Side-chain requirements of a nanobody against RNA 3'-terminal-phosphate cyclase

The target is RNA 3'-terminal-phosphate cyclase (ATP) from Gammaproteobacteria, possibly a single domain of it.

Target sequence: MSAEKVAHQLASEAKRYLASPAAVGEYLADQLILPLALAGDGSFTVAKTSAHLLTNIAVVEQFLPVRFSCEPLDGGYLIQVRG

Starting nanobody, numbered sequentially along the chain: QVQLQESGGGLVQAGGSLRLSCAASERIFSKYTMGWFRQGPGKEREFAAAIRRRDDTTYYADSVKGRFTISRDNDKNTVYLQMNSLKPDDTAVYYCAATRSDSDPEVRFKVMYRYWGQGTQVTVSS

In silico complex, binder last:
Amino acid sequence: MSAEKVAHQLASEAKRYLASPAAVGEYLADQLILPLALAGDGSFTVAKTSAHLLTNIAVVEQFLPVRFSCEPLDGGYLIQVRG
Amino acid sequence: QVQLQESGGGLVQAGGSLRLSCAASERIFSKYTMGWFRQGPGKEREFAAAIRRRDDTTYYADSVKGRFTISRDNDKNTVYLQMNSLKPDDTAVYYCAATRSDSDPEVRFKVMYRYWGQGTQVTVSS
Repeated sequence: MSAEKVAHQLASEAKRYLASPAAVGEYLADQLILPLALAGDGSFTVAKTSAHLLTNIAVVEQFLPVRFSCEPLDGGYLIQVRG
Repeated sequence: QVQLQESGGGLVQAGGSLRLSCAASERIFSKYTMGWFRQGPGKEREFAAAIRRRDDTTYYADSVKGRFTISRDNDKNTVYLQMNSLKPDDTAVYYCAATRSDSDPEVRFKVMYRYWGQGTQVTVSS
């Protein structure tokens, strides 16, 4: 598979991902936890939580002076951080 | 303005028992899954037990399973934590908490809990 084909496939996947009813999918949500904690501010929504996401939050809270909140919404959850 | 209030903490010898109570407002008790967390000296607040609102399914941390029992009394809007065979490692401040989540693994994570009591101290002497 050519590099151009791989790049196009990744761009397509990212577009589909961002257009989903939830603002952020499970993969990206996991990746956002540490950056949001370092910024000390921010939020995103997910369609559902996972053990991996919740564990990631718990671990980050042990090492950084931040707290996350997870509020149910219609059709998902709002994840927020506070410094 | 207190929406969850723990009681029943105290000093007990290893091998002993205590029963903790958590009185909740009717609004919280009727709509939320109730749980207990604990924070030992120098440790992070950790999950101990929860009881699901809709069907009373119970969840326990491995460290307390078989020794602790969570239950509730709907007439009193109260959740109980019966703690048996207590060990010095059970020494902690115990917090009652409430969440709208009703699924495993969500009920085990403190981030899912919106309302928290002020805590009650349990000290287990050797």

All structures and outcomes here are computed predictions, unsupported by any measurement of affinity.

The first round puts methionine in place of Pro105, a residue of the binder's CDR3 loop that rests against the target's Ala51. The variant ranks much higher than the starting design and becomes the parent, the design on which further mutations are made. Met105 keeps Ala51 and reaches Ser50 and Leu54, while the binder's Lys110 no longer lies near the like-charged target Arg67. The longer, flexible side chain probably covers nonpolar surface at the start of the target helix that proline cannot reach.

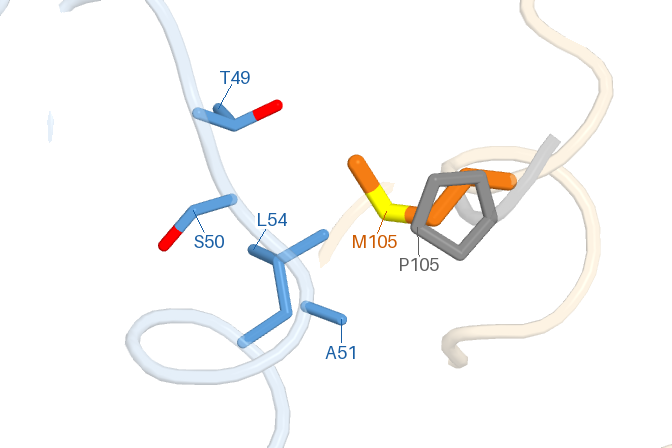
Methionine in place of Pro105 beside Thr49, Ser50, Ala51 and Leu54, with the old side chain gray, the new orange and the target blue. Only one of the repeated predictions is pictured each time, with dashes for its possible hydrogen bonds; the text goes by what most predictions agree on, which may be fewer bonds.

Round two places tyrosine at Phe109 and methionine at Val111, both in CDR3. Phe109 lies on the target's Leu54 and Thr55; Val111 touches Ile57, Phe68 and Ser69 and forms a backbone-to-backbone hydrogen bond with Cys70. The pair ranks higher, and both mutations are carried forward. Tyr109 retains the packing and adds a hydrogen bond to Thr55. Met111 keeps the backbone bond but turns toward the helix, against Leu54, Ile57 and Ala58. Elsewhere, the binder's Met105 gains Thr49, Met112 gains Pro72, and Lys110 forms a salt bridge with Glu61. The loop appears better seated, though this round cannot divide the credit.

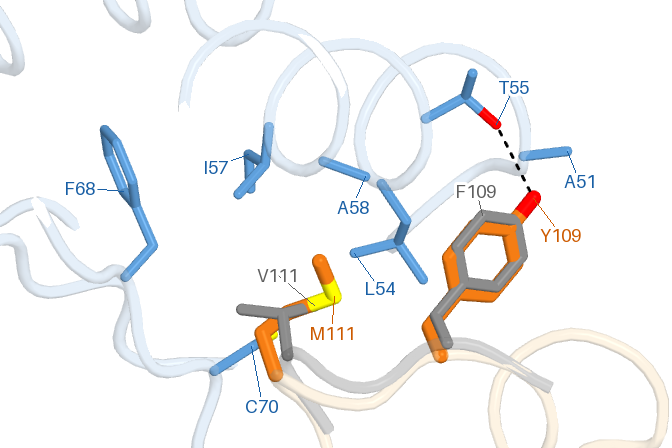
Tyrosine at Phe109 and methionine at Val111, with target Leu54, Thr55, Ile57, Ala58 and Cys70.

Next comes proline in place of Lys110, the partner of the target's Glu61. The ranking is essentially unchanged, and the parent keeps lysine. Pro110 makes no lasting contact with the target, which suggests that the salt bridge contributes little, as is common for charge pairs exposed to water.

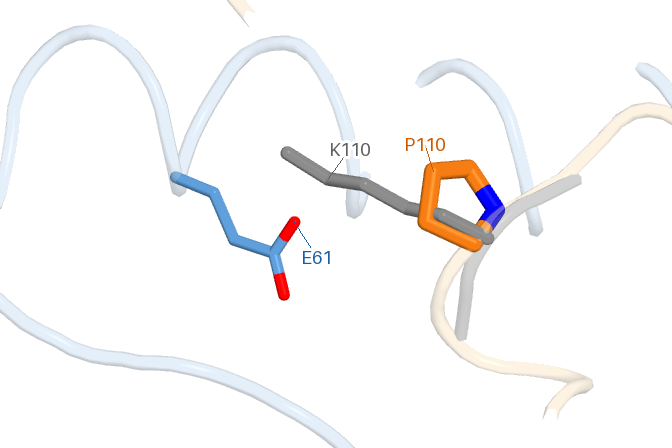
Proline in place of Lys110, near target Glu61.

Round four puts leucine in place of Met112, which lies against the target's helical Leu54 and the strand residues Cys70, Pro72 and Tyr77. This variant ranks far lower and is dropped. The prediction yields no reliable binding arrangement, so new contacts cannot be read. Leucine is similarly hydrophobic but shorter and branched, and the space between helix and strands may require methionine's slender shape.

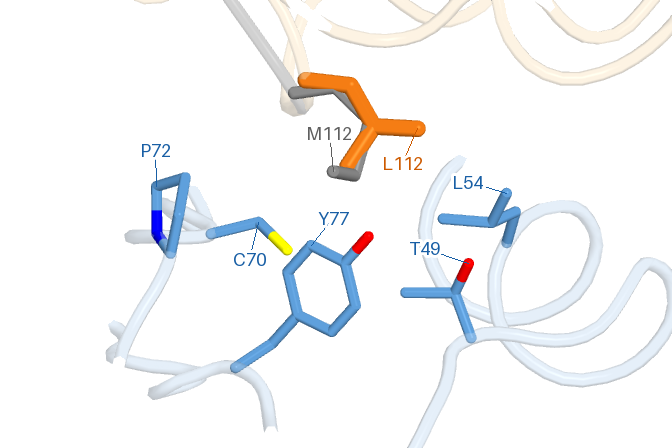
Leucine in place of Met112, with target Leu54, Cys70, Pro72 and Tyr77.

Round five combines leucine in place of Glu106 with tyrosine in place of Lys110. Glu106 hydrogen-bonds to the target's Thr49 and Tyr77, and Lys110 pairs with Glu61. The result falls far below the parent, and its position on the target is uncertain. Leucine cannot accept hydrogen bonds from the two hydroxyl groups, a plausible cause given that the lysine is dispensable, but the bulky tyrosine may also interfere.

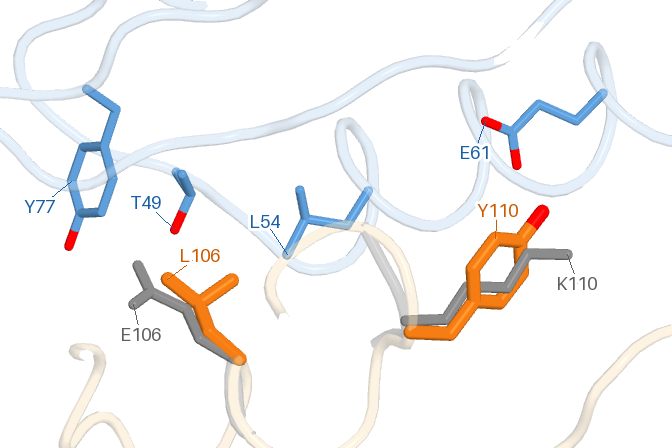
Leucine at Glu106 and tyrosine at Lys110, overlaid on the parent's pose with target Thr49, Glu61 and Tyr77.

In round six, phenylalanine replaces Tyr109, which packs on the target's Leu54 and Thr55 and hydrogen-bonds to the latter, and leucine again replaces Met112 between helix and strands. The ranking is much lower, with no dependable model of the complex. Leu112 alone produces such a drop, so little can be learned here about the tyrosine hydroxyl.

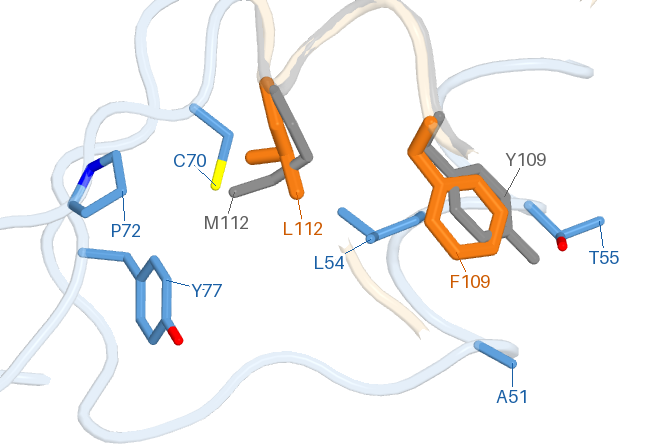
Phenylalanine at Tyr109 and leucine at Met112, overlaid on the parent's pose with target Leu54, Thr55, Cys70 and Tyr77.

Round seven tries histidine in place of Lys110, exchanging the side chain that bridges to the target's Glu61. It ranks higher, and His110 joins the parent. The imidazole hydrogen-bonds to Glu61 and also rests on Ala58. Since losing the salt bridge to proline makes little difference, the gain probably comes from a compact ring that combines a polar contact with packing on the helix.

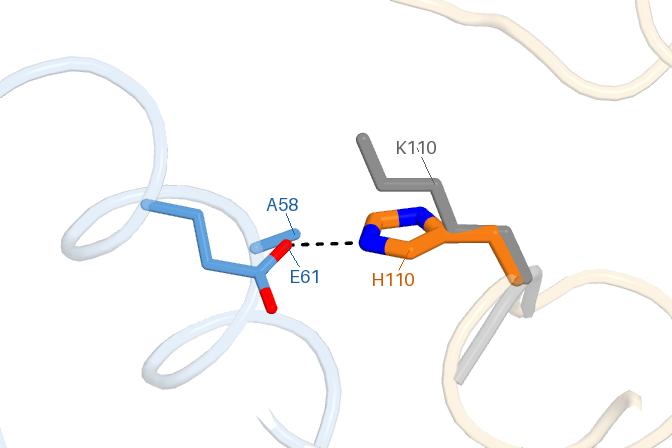
Histidine in place of Lys110, with target Ala58 and Glu61.

Asparagine in place of Tyr109, the ring over the target's Leu54 and Thr55, is the mutation of round eight. The design ranks far lower and cannot be placed on the target with confidence. Asparagine can form hydrogen bonds, but it is probably too short and polar to cover this face of the helix.

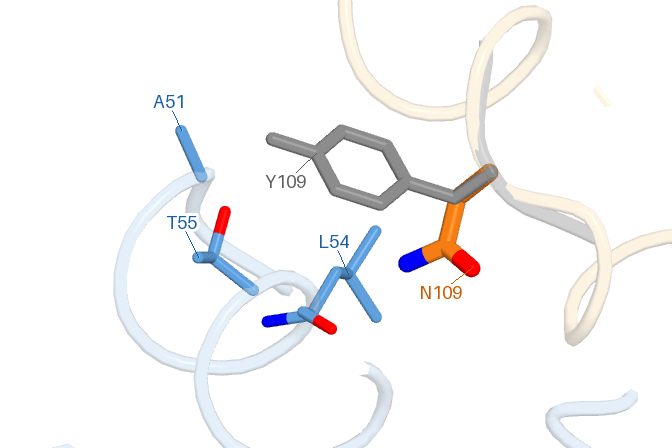
Asparagine in place of Tyr109, overlaid on the parent's pose with target Ala51, Leu54 and Thr55.

Round nine restores valine in place of Met111, which contacts the target's Leu54, Ile57 and Ala58 and bonds through its backbone to Cys70. The reversion ranks well below the parent. Val111 keeps Ile57 but shifts to Phe68 and Ser69 on the strand; the backbone bond disappears, and the binder's Met112 loses Pro72. This isolates the value of methionine in the present parent, where its reach toward the helix seems to steady the neighboring loop as well.

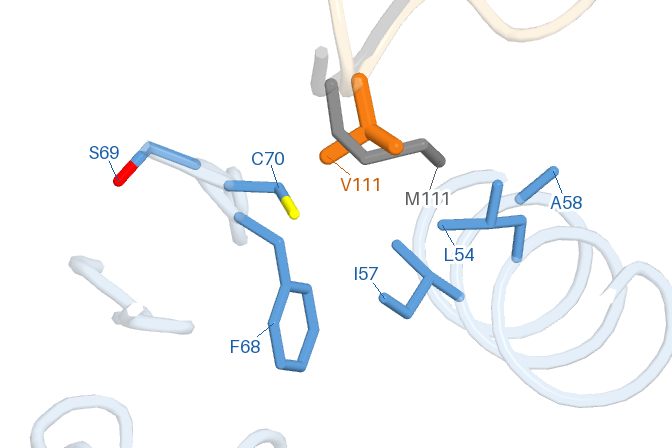
Valine in place of Met111, with target Leu54, Ile57, Ala58, Phe68, Ser69 and Cys70.

Round ten pairs valine at Met111 with threonine at Met112, replacing both residues that lie between the target's helix and its Cys70 strand. A much lower ranking follows, without a credible bound structure. Two short, branched side chains probably leave this hydrophobic surface poorly filled, but valine is already costly alone, so threonine's share is unknown.

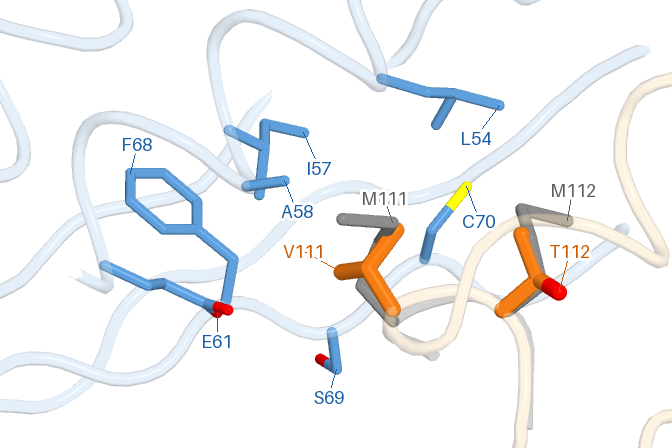
Valine at Met111 and threonine at Met112, with target Leu54, Ile57, Ala58 and Cys70.

Round eleven introduces proline in place of Arg100, a CDR3 residue that only grazes the target's Glu71 and Pro72, and arginine in place of Glu106, the hydrogen-bond partner of Thr49 and Tyr77. The parent ranks far higher than this variant, whose binding mode is unresolved. Arginine replaces a hydrogen-bond acceptor with a longer donor of opposite charge, while proline may distort the loop. Either could be responsible.

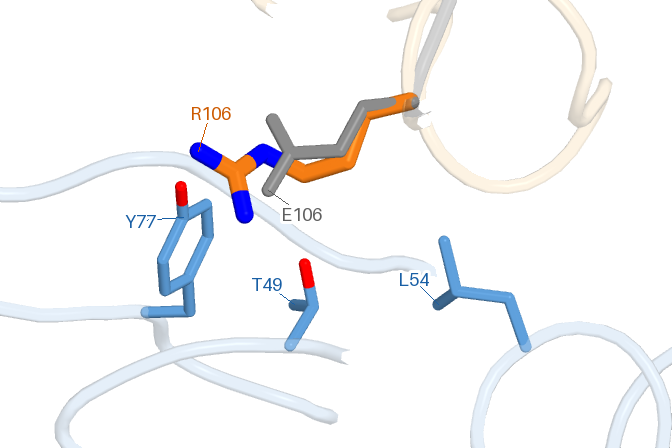
Arginine in place of Glu106, overlaid on the parent's pose with target Thr49, Leu54 and Tyr77.

In round twelve, histidine takes the place of Tyr109 at the target's Leu54 and Thr55. The variant ranks much lower. His109 still touches Leu54 but neither packs against nor bonds to Thr55, and the binder's Met112 loses Pro72. Aromatic character alone seems insufficient; the larger ring is probably needed to span both helical residues.

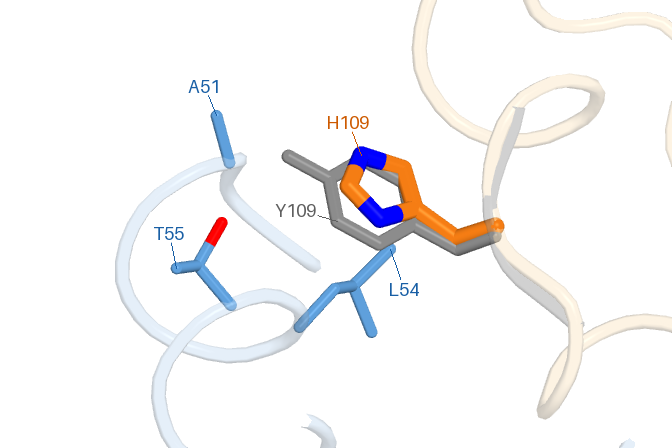
Histidine in place of Tyr109, with target Ala51, Leu54 and Thr55.

Round thirteen sets tyrosine in place of Met105, which covers the target's Thr49, Ser50, Ala51 and Leu54, and leucine in place of Met111, which meets Leu54, Ile57, Ala58 and the Cys70 backbone. Together they rank far lower. Tyr105 keeps most of the packing and hydrogen-bonds to Thr49, including its backbone. Leu111 lies on Ile57, Phe68, Ser69 and Cys70, without the backbone bond. The binder also loses the packing of Glu106 on Tyr77, His110 on Ala58 and Met112 on Pro72. The resemblance to Val111 casts suspicion on leucine, although neither mutation is tested alone.

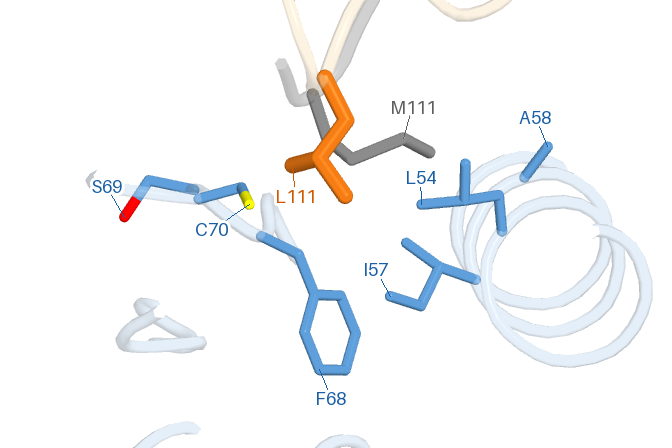
Leucine in place of Met111, with target Leu54, Ile57, Ala58, Phe68, Ser69 and Cys70.

Tryptophan in place of Met112, amid the target's Leu54, Cys70, Pro72 and Tyr77, is examined in round fourteen. The ranking drops steeply, and no trustworthy complex emerges. The rigid indole may be too large for the site. Taken with leucine, it suggests that shape matters here beyond hydrophobicity.

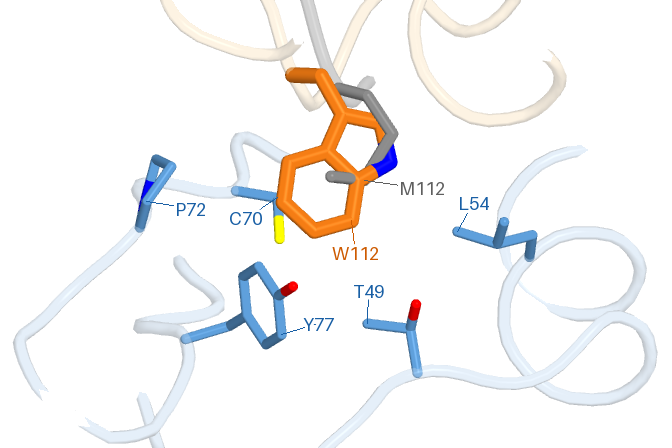
Tryptophan in place of Met112, with target Leu54, Cys70, Pro72 and Tyr77.

Round fifteen puts arginine in place of Met105, which spans the target's Thr49, Ser50, Ala51 and Leu54. This design ranks lower, and methionine stays. Arg105 hydrogen-bonds to Thr49, including its backbone, and still touches Ser50 and Ala51, but it leaves Leu54, and the binder's Tyr109 no longer packs on Thr55. The new polar bonds apparently do not repay the lost packing.

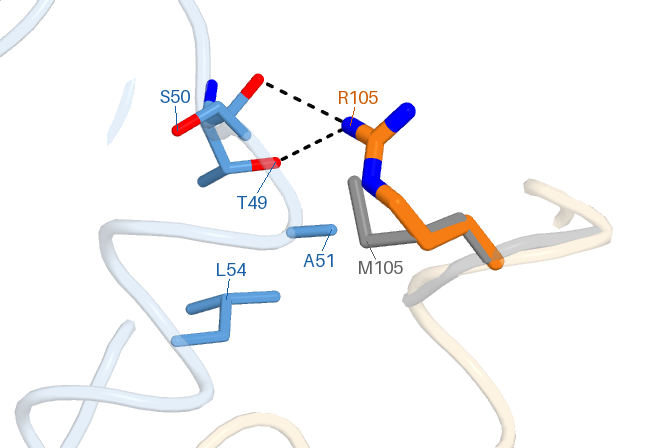
Arginine in place of Met105, with target Thr49, Ser50, Ala51 and Leu54.

Round sixteen tests isoleucine in place of Tyr109, which lies across the target's Leu54 and Thr55. It ranks far lower, with no well-defined placement on the target. Isoleucine is hydrophobic, but like asparagine and histidine it is shorter than tyrosine and probably cannot cover the same surface.

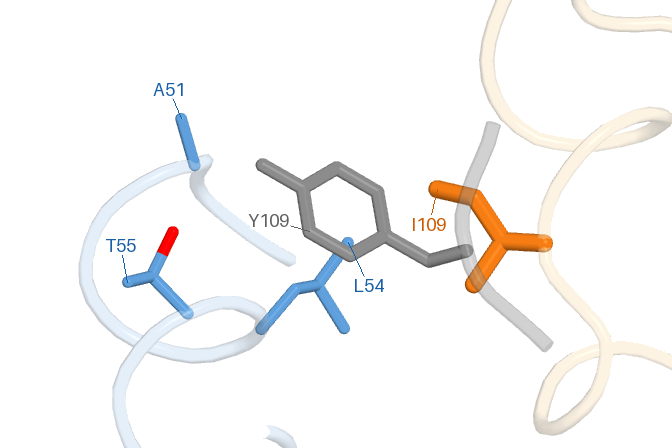
Isoleucine in place of Tyr109, overlaid on the parent's pose with target Ala51, Leu54 and Thr55.

The best design overall is the parent from round seven, carrying Met105, Tyr109, His110 and Met111. It ranks far higher than the starting nanobody, and its interface is predicted with confidence.

Final sequence: QVQLQESGGGLVQAGGSLRLSCAASERIFSKYTMGWFRQGPGKEREFAAAIRRRDDTTYYADSVKGRFTISRDNDKNTVYLQMNSLKPDDTAVYYCAATRSDSDMEVRYHMMYRYWGQGTQVTVSS

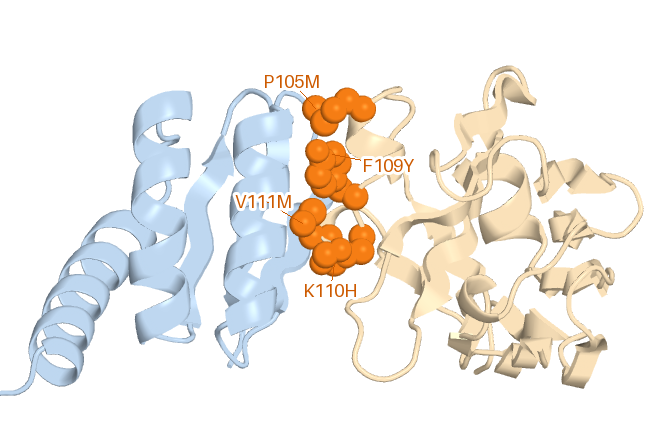
The final complex, with the target pale blue, the binder pale orange and the mutated side chains as orange spheres.

The predictions favor a CDR3 that surrounds the target's Leu54 and lies between its helix and strands. This calls for long, unbranched hydrophobic side chains at binder positions 105, 111 and 112, with methionine the best tried at each, and for the backbone bond from position 111 to Cys70. Position 109 favors a large aromatic ring, preferably tyrosine with its bond to Thr55, although the hydroxyl is never tested alone. Position 110 is more tolerant and favors histidine against Ala58 and Glu61. Glu106 seems worth keeping for Thr49 and Tyr77, though it is only mutated in combination. The binder's Arg114 pairs with Glu71 and its framework Glu44 touches Gln62, but neither is varied. The predictions argue against smaller residues at 109, branched ones at 111 or 112, tryptophan at 112, and trading packing on Leu54 for extra hydrogen bonds at 105.